Nanobody substitutions against a Bacteroidota HMA domain-containing protein

The target was an HMA domain-containing protein from Bacteroidota: MIEVFRTNIDTVKEAAVMAGKLAEKLPGSRINFDLEDCDRVLRVEAAFVCPEEVRGLLLASGYHCERLD

The starting nanobody, numbered sequentially along its chain: EVQLLESGGGLVQPGGSLRLSCAASGRTISEFNMGWFRQAPGKGREFVATISALVDFPYYGDSVKGRFTISRDNSKNTAYLQMNSLRAEDTAVYYCAALKNPLVVTMGDDDYDYWGQGTQVTVSS

A model of the two together, with the target as the first chain:
Amino acid sequence: MIEVFRTNIDTVKEAAVMAGKLAEKLPGSRINFDLEDCDRVLRVEAAFVCPEEVRGLLLASGYHCERLD
Amino acid sequence: EVQLLESGGGLVQPGGSLRLSCAASGRTISEFNMGWFRQAPGKGREFVATISALVDFPYYGDSVKGRFTISRDNSKNTAYLQMNSLRAEDTAVYYCAALKNPLVVTMGDDDYDYWGQGTQVTVSS
């Protein structure tokens, strides 16, 4: 299962920190940021993904998160 | 290309400690998320720990959290795994791995691009 999100994360360093936080809270997931995409895309791959949990984790760090599709 | 060489494995009693080293050559480890995996006989490869390329942000598998510490020393181009409070179930071949895309964080071995040959750790009374 892959969930895809638009974000406002602009820098590689911010993405690396946020990817670490997501991986810690969502064990067994694969976290991928694509910052060259105009939507600053976050992809979360796991057996199960709760989009509201992902959104909450980004909002807690001060980032926007909008599910795509 | 990067080549990874593990060292520091051996025989240790339960409760003991070992420090594994993963020396890299060809490229700098600051370009990679570095990881440690282990494989016991007859089992699949298990995630142990990873450390982010850009921010030195470590993550651990549940079975080793609190006992193992991953680190890196970019000046020596070497990653480390400090293993404390070792148990019989920690017996395995330990592999160092490197993932070249620092924007990918994963515990899955399929995503890692470069691998060492492994070093044996045996915990036995």

All structures and binding outcomes here were computed, and none was measured.

Round 1 changed the binder's valine 55 to asparagine. This CDR2 valine had rested against the target's Lys13 and Val17. Predicted affinity was lower, so the starting design remained the template, the best design so far. The variant could not be placed with confidence; a polar amide probably suited this nonpolar helix contact poorly.

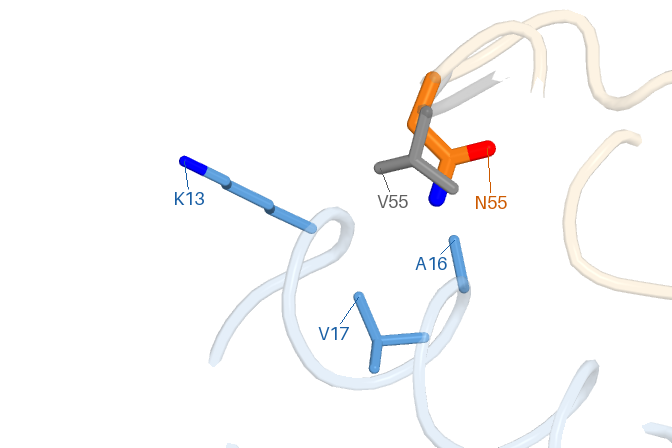
Valine 55 to asparagine near target Lys13, Ala16 and Val17, with the old side chain gray, the new one orange and the target blue. Here and below, any dashes link polar atoms that lie close in one sampled model; the text goes by what most predictions agree on, which may be fewer bonds.

Round 2 changed valine 104 to leucine in CDR3, where the valine lay against Arg30 and Asn32 on a target strand. Predicted affinity was much higher, and this became the template. Leucine kept both partners, and its longer reach may have covered them better. The binder's Leu103 also gained target Ala15, while its Val55 lost Lys13 and its Thr106 loosened from Arg30.

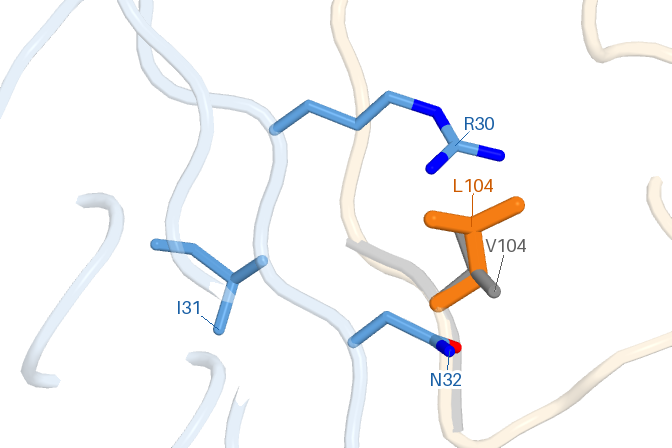
Valine 104 to leucine beside target Arg30, Ile31 and Asn32.

Round 3 combined leucine 54 to glycine, leucine 103 to isoleucine and leucine 104 to phenylalanine. Leu54 had touched target Val12 and Ala16, and Leu104 Arg30 and Asn32. Leu103 had touched Val12, Ala15, Phe33 and Leu35, with a backbone hydrogen bond to Phe33. The variant had far lower predicted affinity and was dropped. Both new CDR3 residues kept those contacts, and Ile103 added Ala16, but Gly54 held nothing steadily. Lost packing at 54 was a plausible cause, though not isolated.

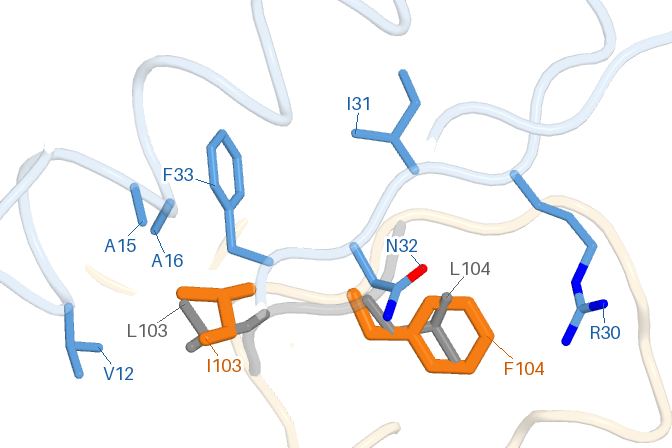
Leucine 103 to isoleucine and leucine 104 to phenylalanine near target Val12, Arg30, Asn32 and Phe33.

Round 4 tried valine 55 to leucine, tyrosine 59 to aspartate and asparagine 101 to histidine. Val55 had contacted target Val17, Tyr59 had no steady partner, and CDR3's Asn101 hydrogen-bonded to target Asn32. The template stood, as predicted affinity was much lower. No reliable pose emerged, leaving the cause open, although histidine may have disrupted the hydrogen bond.

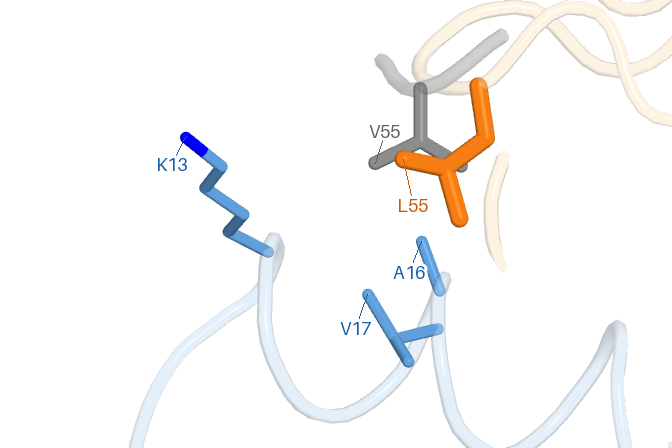
Valine 55 to leucine near target Lys13, Ala16 and Val17.

Round 5 paired leucine 54 to aspartate with threonine 106 to serine. The leucine had covered target Val12 and Ala16, while the threonine only grazed Arg30. Predicted affinity came out lower, and neither was kept. The binder adopted a different pose, with Ser106 hydrogen-bonded to target Asn32 and Asp54 lacking a steady contact. A charge was probably a poor match for the nonpolar patch.

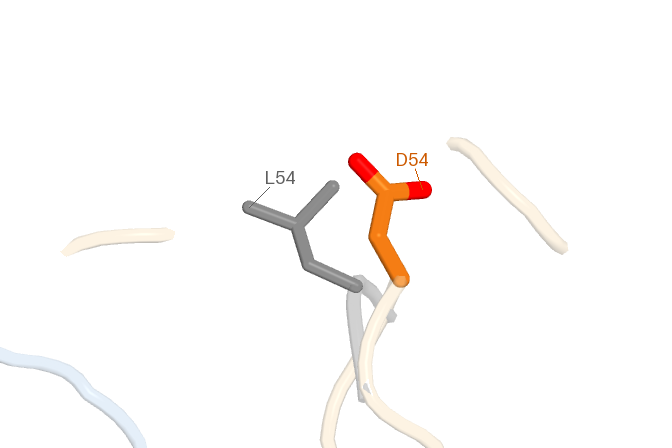
Leucine 54 to aspartate, with the old binder laid onto the new pose and no target residue close enough to draw.

Round 6 introduced leucine 54 to phenylalanine, phenylalanine 57 to leucine and threonine 106 to isoleucine. Along the target helix, Leu54 had met Val12 and Ala16, and Phe57 Gly20 and Lys21; Thr106 brushed Arg30 on the strand. With far lower predicted affinity, the set was discarded. There was no dependable pose to explain why, but moving the ring from 57 to 54 may have spoiled the fit along the helix.

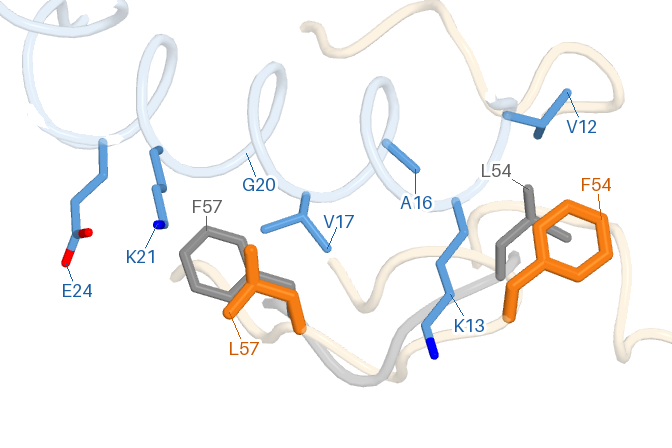
Phenylalanine 57 to leucine and leucine 54 to phenylalanine near target Val12, Ala16, Gly20 and Lys21.

Round 7 changed threonine 28 to serine, serine 52 to leucine and leucine 104 to valine. Of the old residues, only Leu104 had steady target partners, Arg30 and Asn32. Predicted affinity was lower, leaving the template unchanged. Ser28 stayed clear of the target, Leu52 skimmed Ala16 and Gly20, and Val104 retained only Asn32. The binder's Thr106 regained Arg30, and its Phe57 lost Lys21. Given round 2, the return to valine was the likeliest cause.

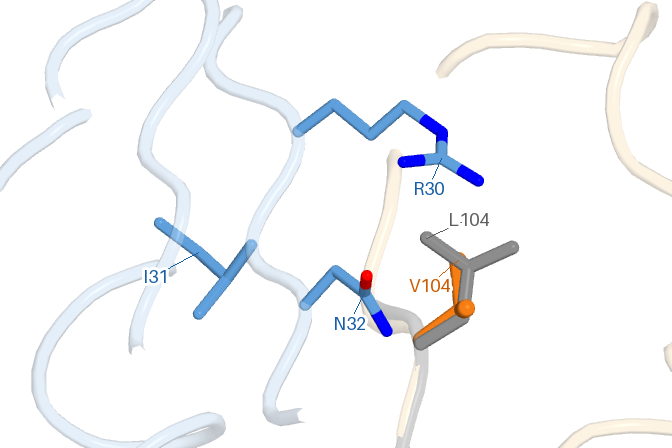
Leucine 104 to valine beside target Arg30, Ile31 and Asn32.

Round 8 changed valine 105 to leucine and methionine 107 to threonine. Val105 had sat against target Ala19 and Ala23, its backbone hydrogen-bonded to Ile31, while Met107 lightly touched Gly28. The pair gave higher predicted affinity and entered the template. Both new residues kept the old contacts. The binder's Pro102 gained target Val12, while Phe57 lost Lys21 and Leu103 lost Ala15. Leucine may have filled the space beside the two small alanines better, but neither substitution was tested alone.

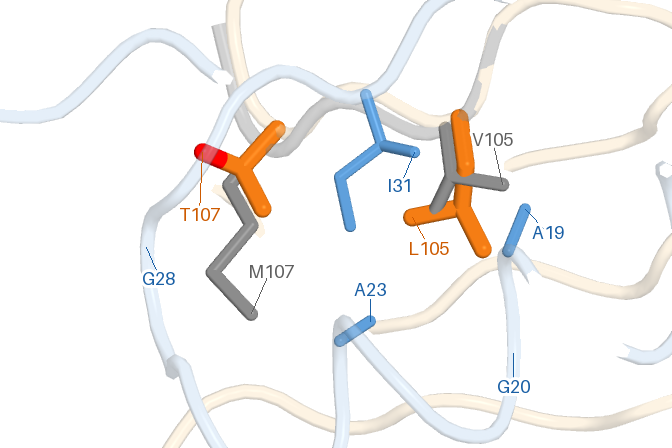
Valine 105 to leucine and methionine 107 to threonine near target Ala19, Ala23, Gly28 and Ile31.

Round 9 tested leucine 104 to isoleucine, leucine 105 to tyrosine and threonine 107 to tyrosine. Their target partners had been Arg30 and Asn32 for 104, Ala19, Ala23 and the Ile31 backbone for 105, and faintly Gly28 for 107. Predicted affinity was much lower, and the template was retained. Ile104 kept its partners, and Tyr107 leaned on Pro27 and Gly28. Tyr105 held Ala19 and the backbone bond but left Ala23 for Ala16, Ile31 and Phe33, and the binder's Phe57 lost Glu24. The rings reached more residues but perhaps wedged CDR2 out of position.

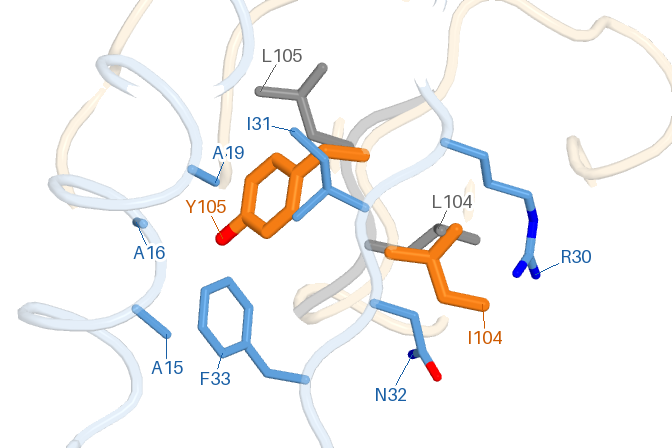
Leucine 105 to tyrosine and leucine 104 to isoleucine near target Ala16, Ala19, Arg30, Asn32 and Phe33.

Round 10 brought phenylalanine 32 to tyrosine in CDR1, serine 52 to threonine in CDR2 and proline 102 to leucine in CDR3. Only the proline had a steady contact, with target Val12. Predicted affinity was higher, and all three joined the template. None of the new residues touched the target steadily, but the binder's Leu54 gained packing with Ala16 and its Asp111 with Arg30, while Val55 lost Val17. The benefit may have come indirectly through loop shape, and no single substitution could be credited.

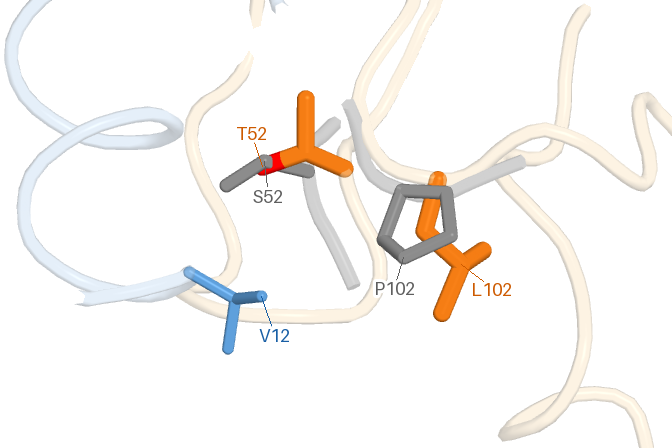
Proline 102 to leucine and serine 52 to threonine, with target Val12.

Round 11 combined leucine 54 to tyrosine, phenylalanine 57 to leucine and leucine 103 to asparagine. On the target, Leu54 had touched Val12 and Ala16, Phe57 Gly20 and Glu24, and Leu103 Val12, Phe33 and Leu35, with its backbone bond to Phe33. Far lower predicted affinity ruled the combination out. Its placement was uncertain. Burying an amide among hydrophobic residues at 103 was probably costly, though either CDR2 substitution could have contributed.

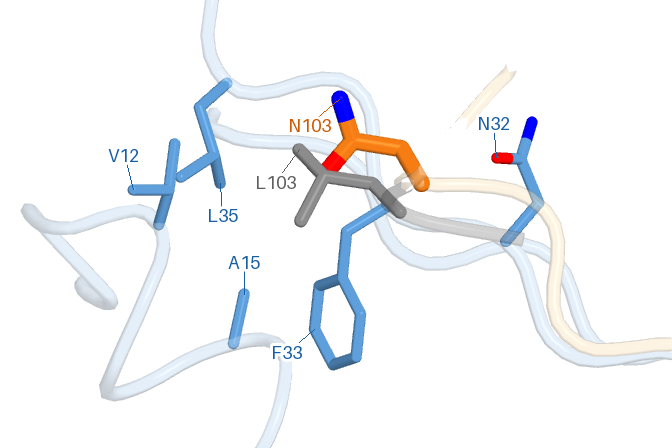
Leucine 103 to asparagine, laid onto the earlier design's pose, near target Val12, Phe33 and Leu35.

Round 12 changed aspartate 111 to threonine. This CDR3 aspartate had lain against target Arg30 and formed a salt bridge with it. Predicted affinity was much lower, so aspartate stayed. Threonine hardly reached the arginine, and the binder's Asp110 took over the salt bridge. A neighboring charge apparently could not replace one at 111.

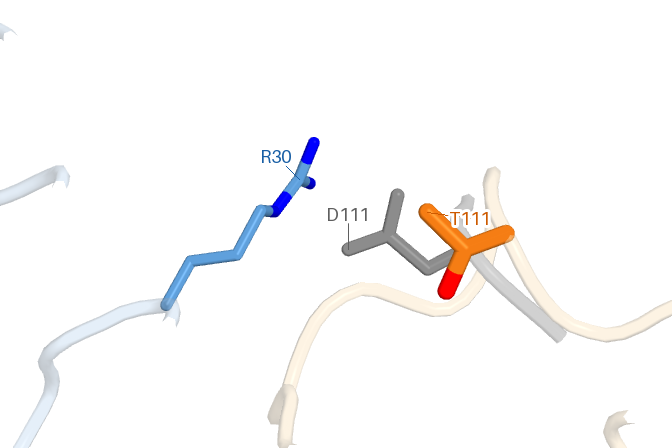
Aspartate 111 to threonine beside target Arg30.

Round 13 changed leucine 54 to tryptophan, again at the contact with target Val12 and Ala16. The template kept its leucine, since predicted affinity was far lower. Tryptophan only brushed Val12, and the binder's Val55 shifted from Ala16 to Val17. Its Asn101 also lost the bond to Asn32, and Asp111 its packing on Arg30. The bulky ring seemed to fit poorly, disturbing even CDR3.

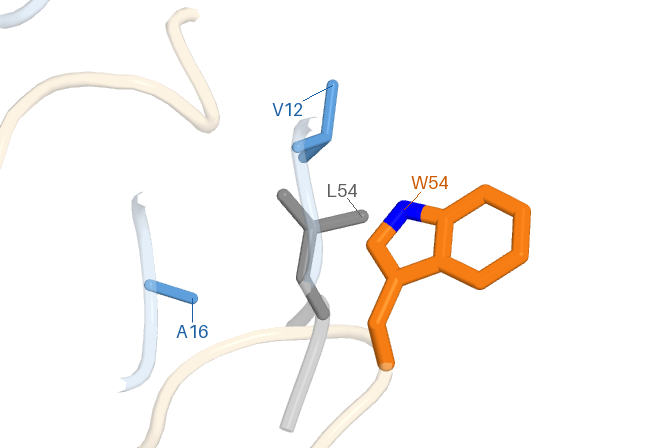
Leucine 54 to tryptophan near target Val12 and Ala16.

Round 14 changed aspartate 111 to glutamate, at the salt bridge with target Arg30. The result was lower predicted affinity, and the template stood. Glutamate preserved the bridge and packing, but the binder's Asn101 lost its hydrogen bond to target Asn32, which bonded to the Leu103 backbone instead. The milder penalty than with threonine suggested that charge mattered most, while extra length perhaps displaced the loop.

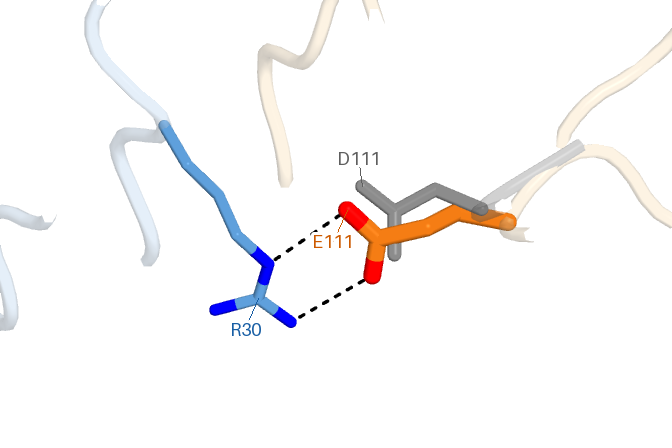
Aspartate 111 to glutamate beside target Arg30.

Round 15 changed leucine 104 to proline, replacing the side chain lying on target Arg30 and Asn32. Predicted affinity was much lower, and proline was rejected. No trustworthy pose was found. Proline restricts the backbone and lacks an amide hydrogen, so it probably distorted the stretch whose flanking residues, 103 and 105, bonded to the target strand.

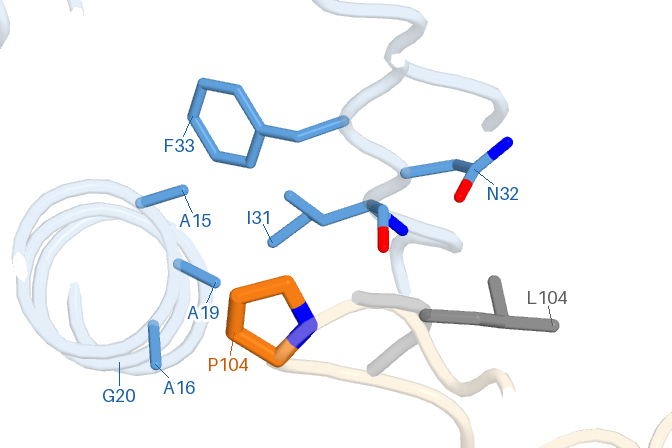
Leucine 104 to proline, laid onto the earlier design's pose, near target Ile31, Asn32 and Phe33.

Round 16 changed asparagine 101 to leucine, where the asparagine had hydrogen-bonded to target Asn32. This variant had far lower predicted affinity and was set aside. It lacked a well-defined pose. Leucine is similar in size but its side chain cannot hydrogen-bond, suggesting that the amide mattered for the contact or the loop's shape.

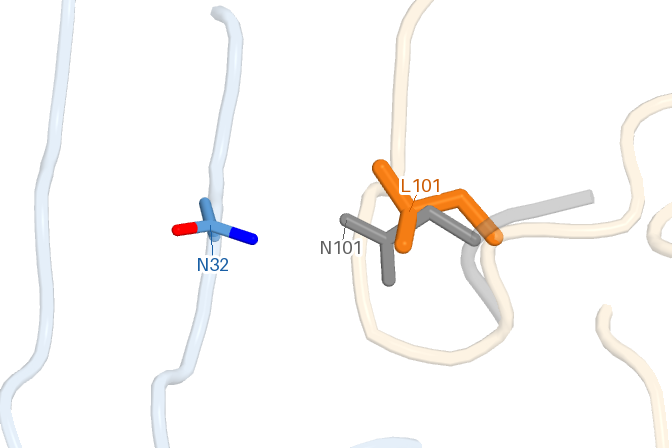
Asparagine 101 to leucine beside target Asn32.

The best design was the round 10 template, carrying Tyr32, Thr52, Leu102, Leu104, Leu105 and Thr107. Its interface was modelled confidently, and its predicted affinity was much higher than the starting design's.

Its sequence was: EVQLLESGGGLVQPGGSLRLSCAASGRTISEYNMGWFRQAPGKGREFVATITALVDFPYYGDSVKGRFTISRDNSKNTAYLQMNSLRAEDTAVYYCAALKNLLLLTTGDDDYDYWGQGTQVTVSS

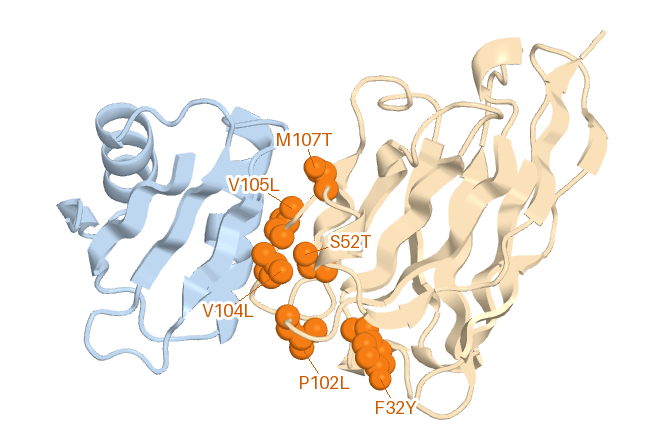
The final complex, with the target pale blue, the binder pale orange and side chains differing from the start as orange spheres.

The predictions favored a CDR3 running along the target strand, with backbone bonds from binder positions 103 and 105 to Phe33 and Ile31. Leucine suited 103 against target Val12, Phe33 and Leu35, 104 against Arg30 and Asn32, and 105 against Ala19 and Ala23; only at 104 was its benefit isolated. Two polar contacts completed this side: the binder's Asn101 with target Asn32, and its short, acidic Asp111 with Arg30.

Against the target helix, the predictions favored a largely nonpolar CDR2: Leu54 on Val12 and Ala16, Val55 on Lys13 and Ala16, and Phe57 on Gly20 and Glu24, with Tyr59 touching Ala23 and hydrogen-bonding to the Gly28 backbone. They argued against tryptophan at 54, asparagine at 55, leucine at 101, proline at 104, and removing the charge or lengthening the side chain at 111. Combined substitutions also cast doubt on glycine, aspartate or other rings at 54, leucine at 57, a polar residue at 103, and rings at 104 or 105.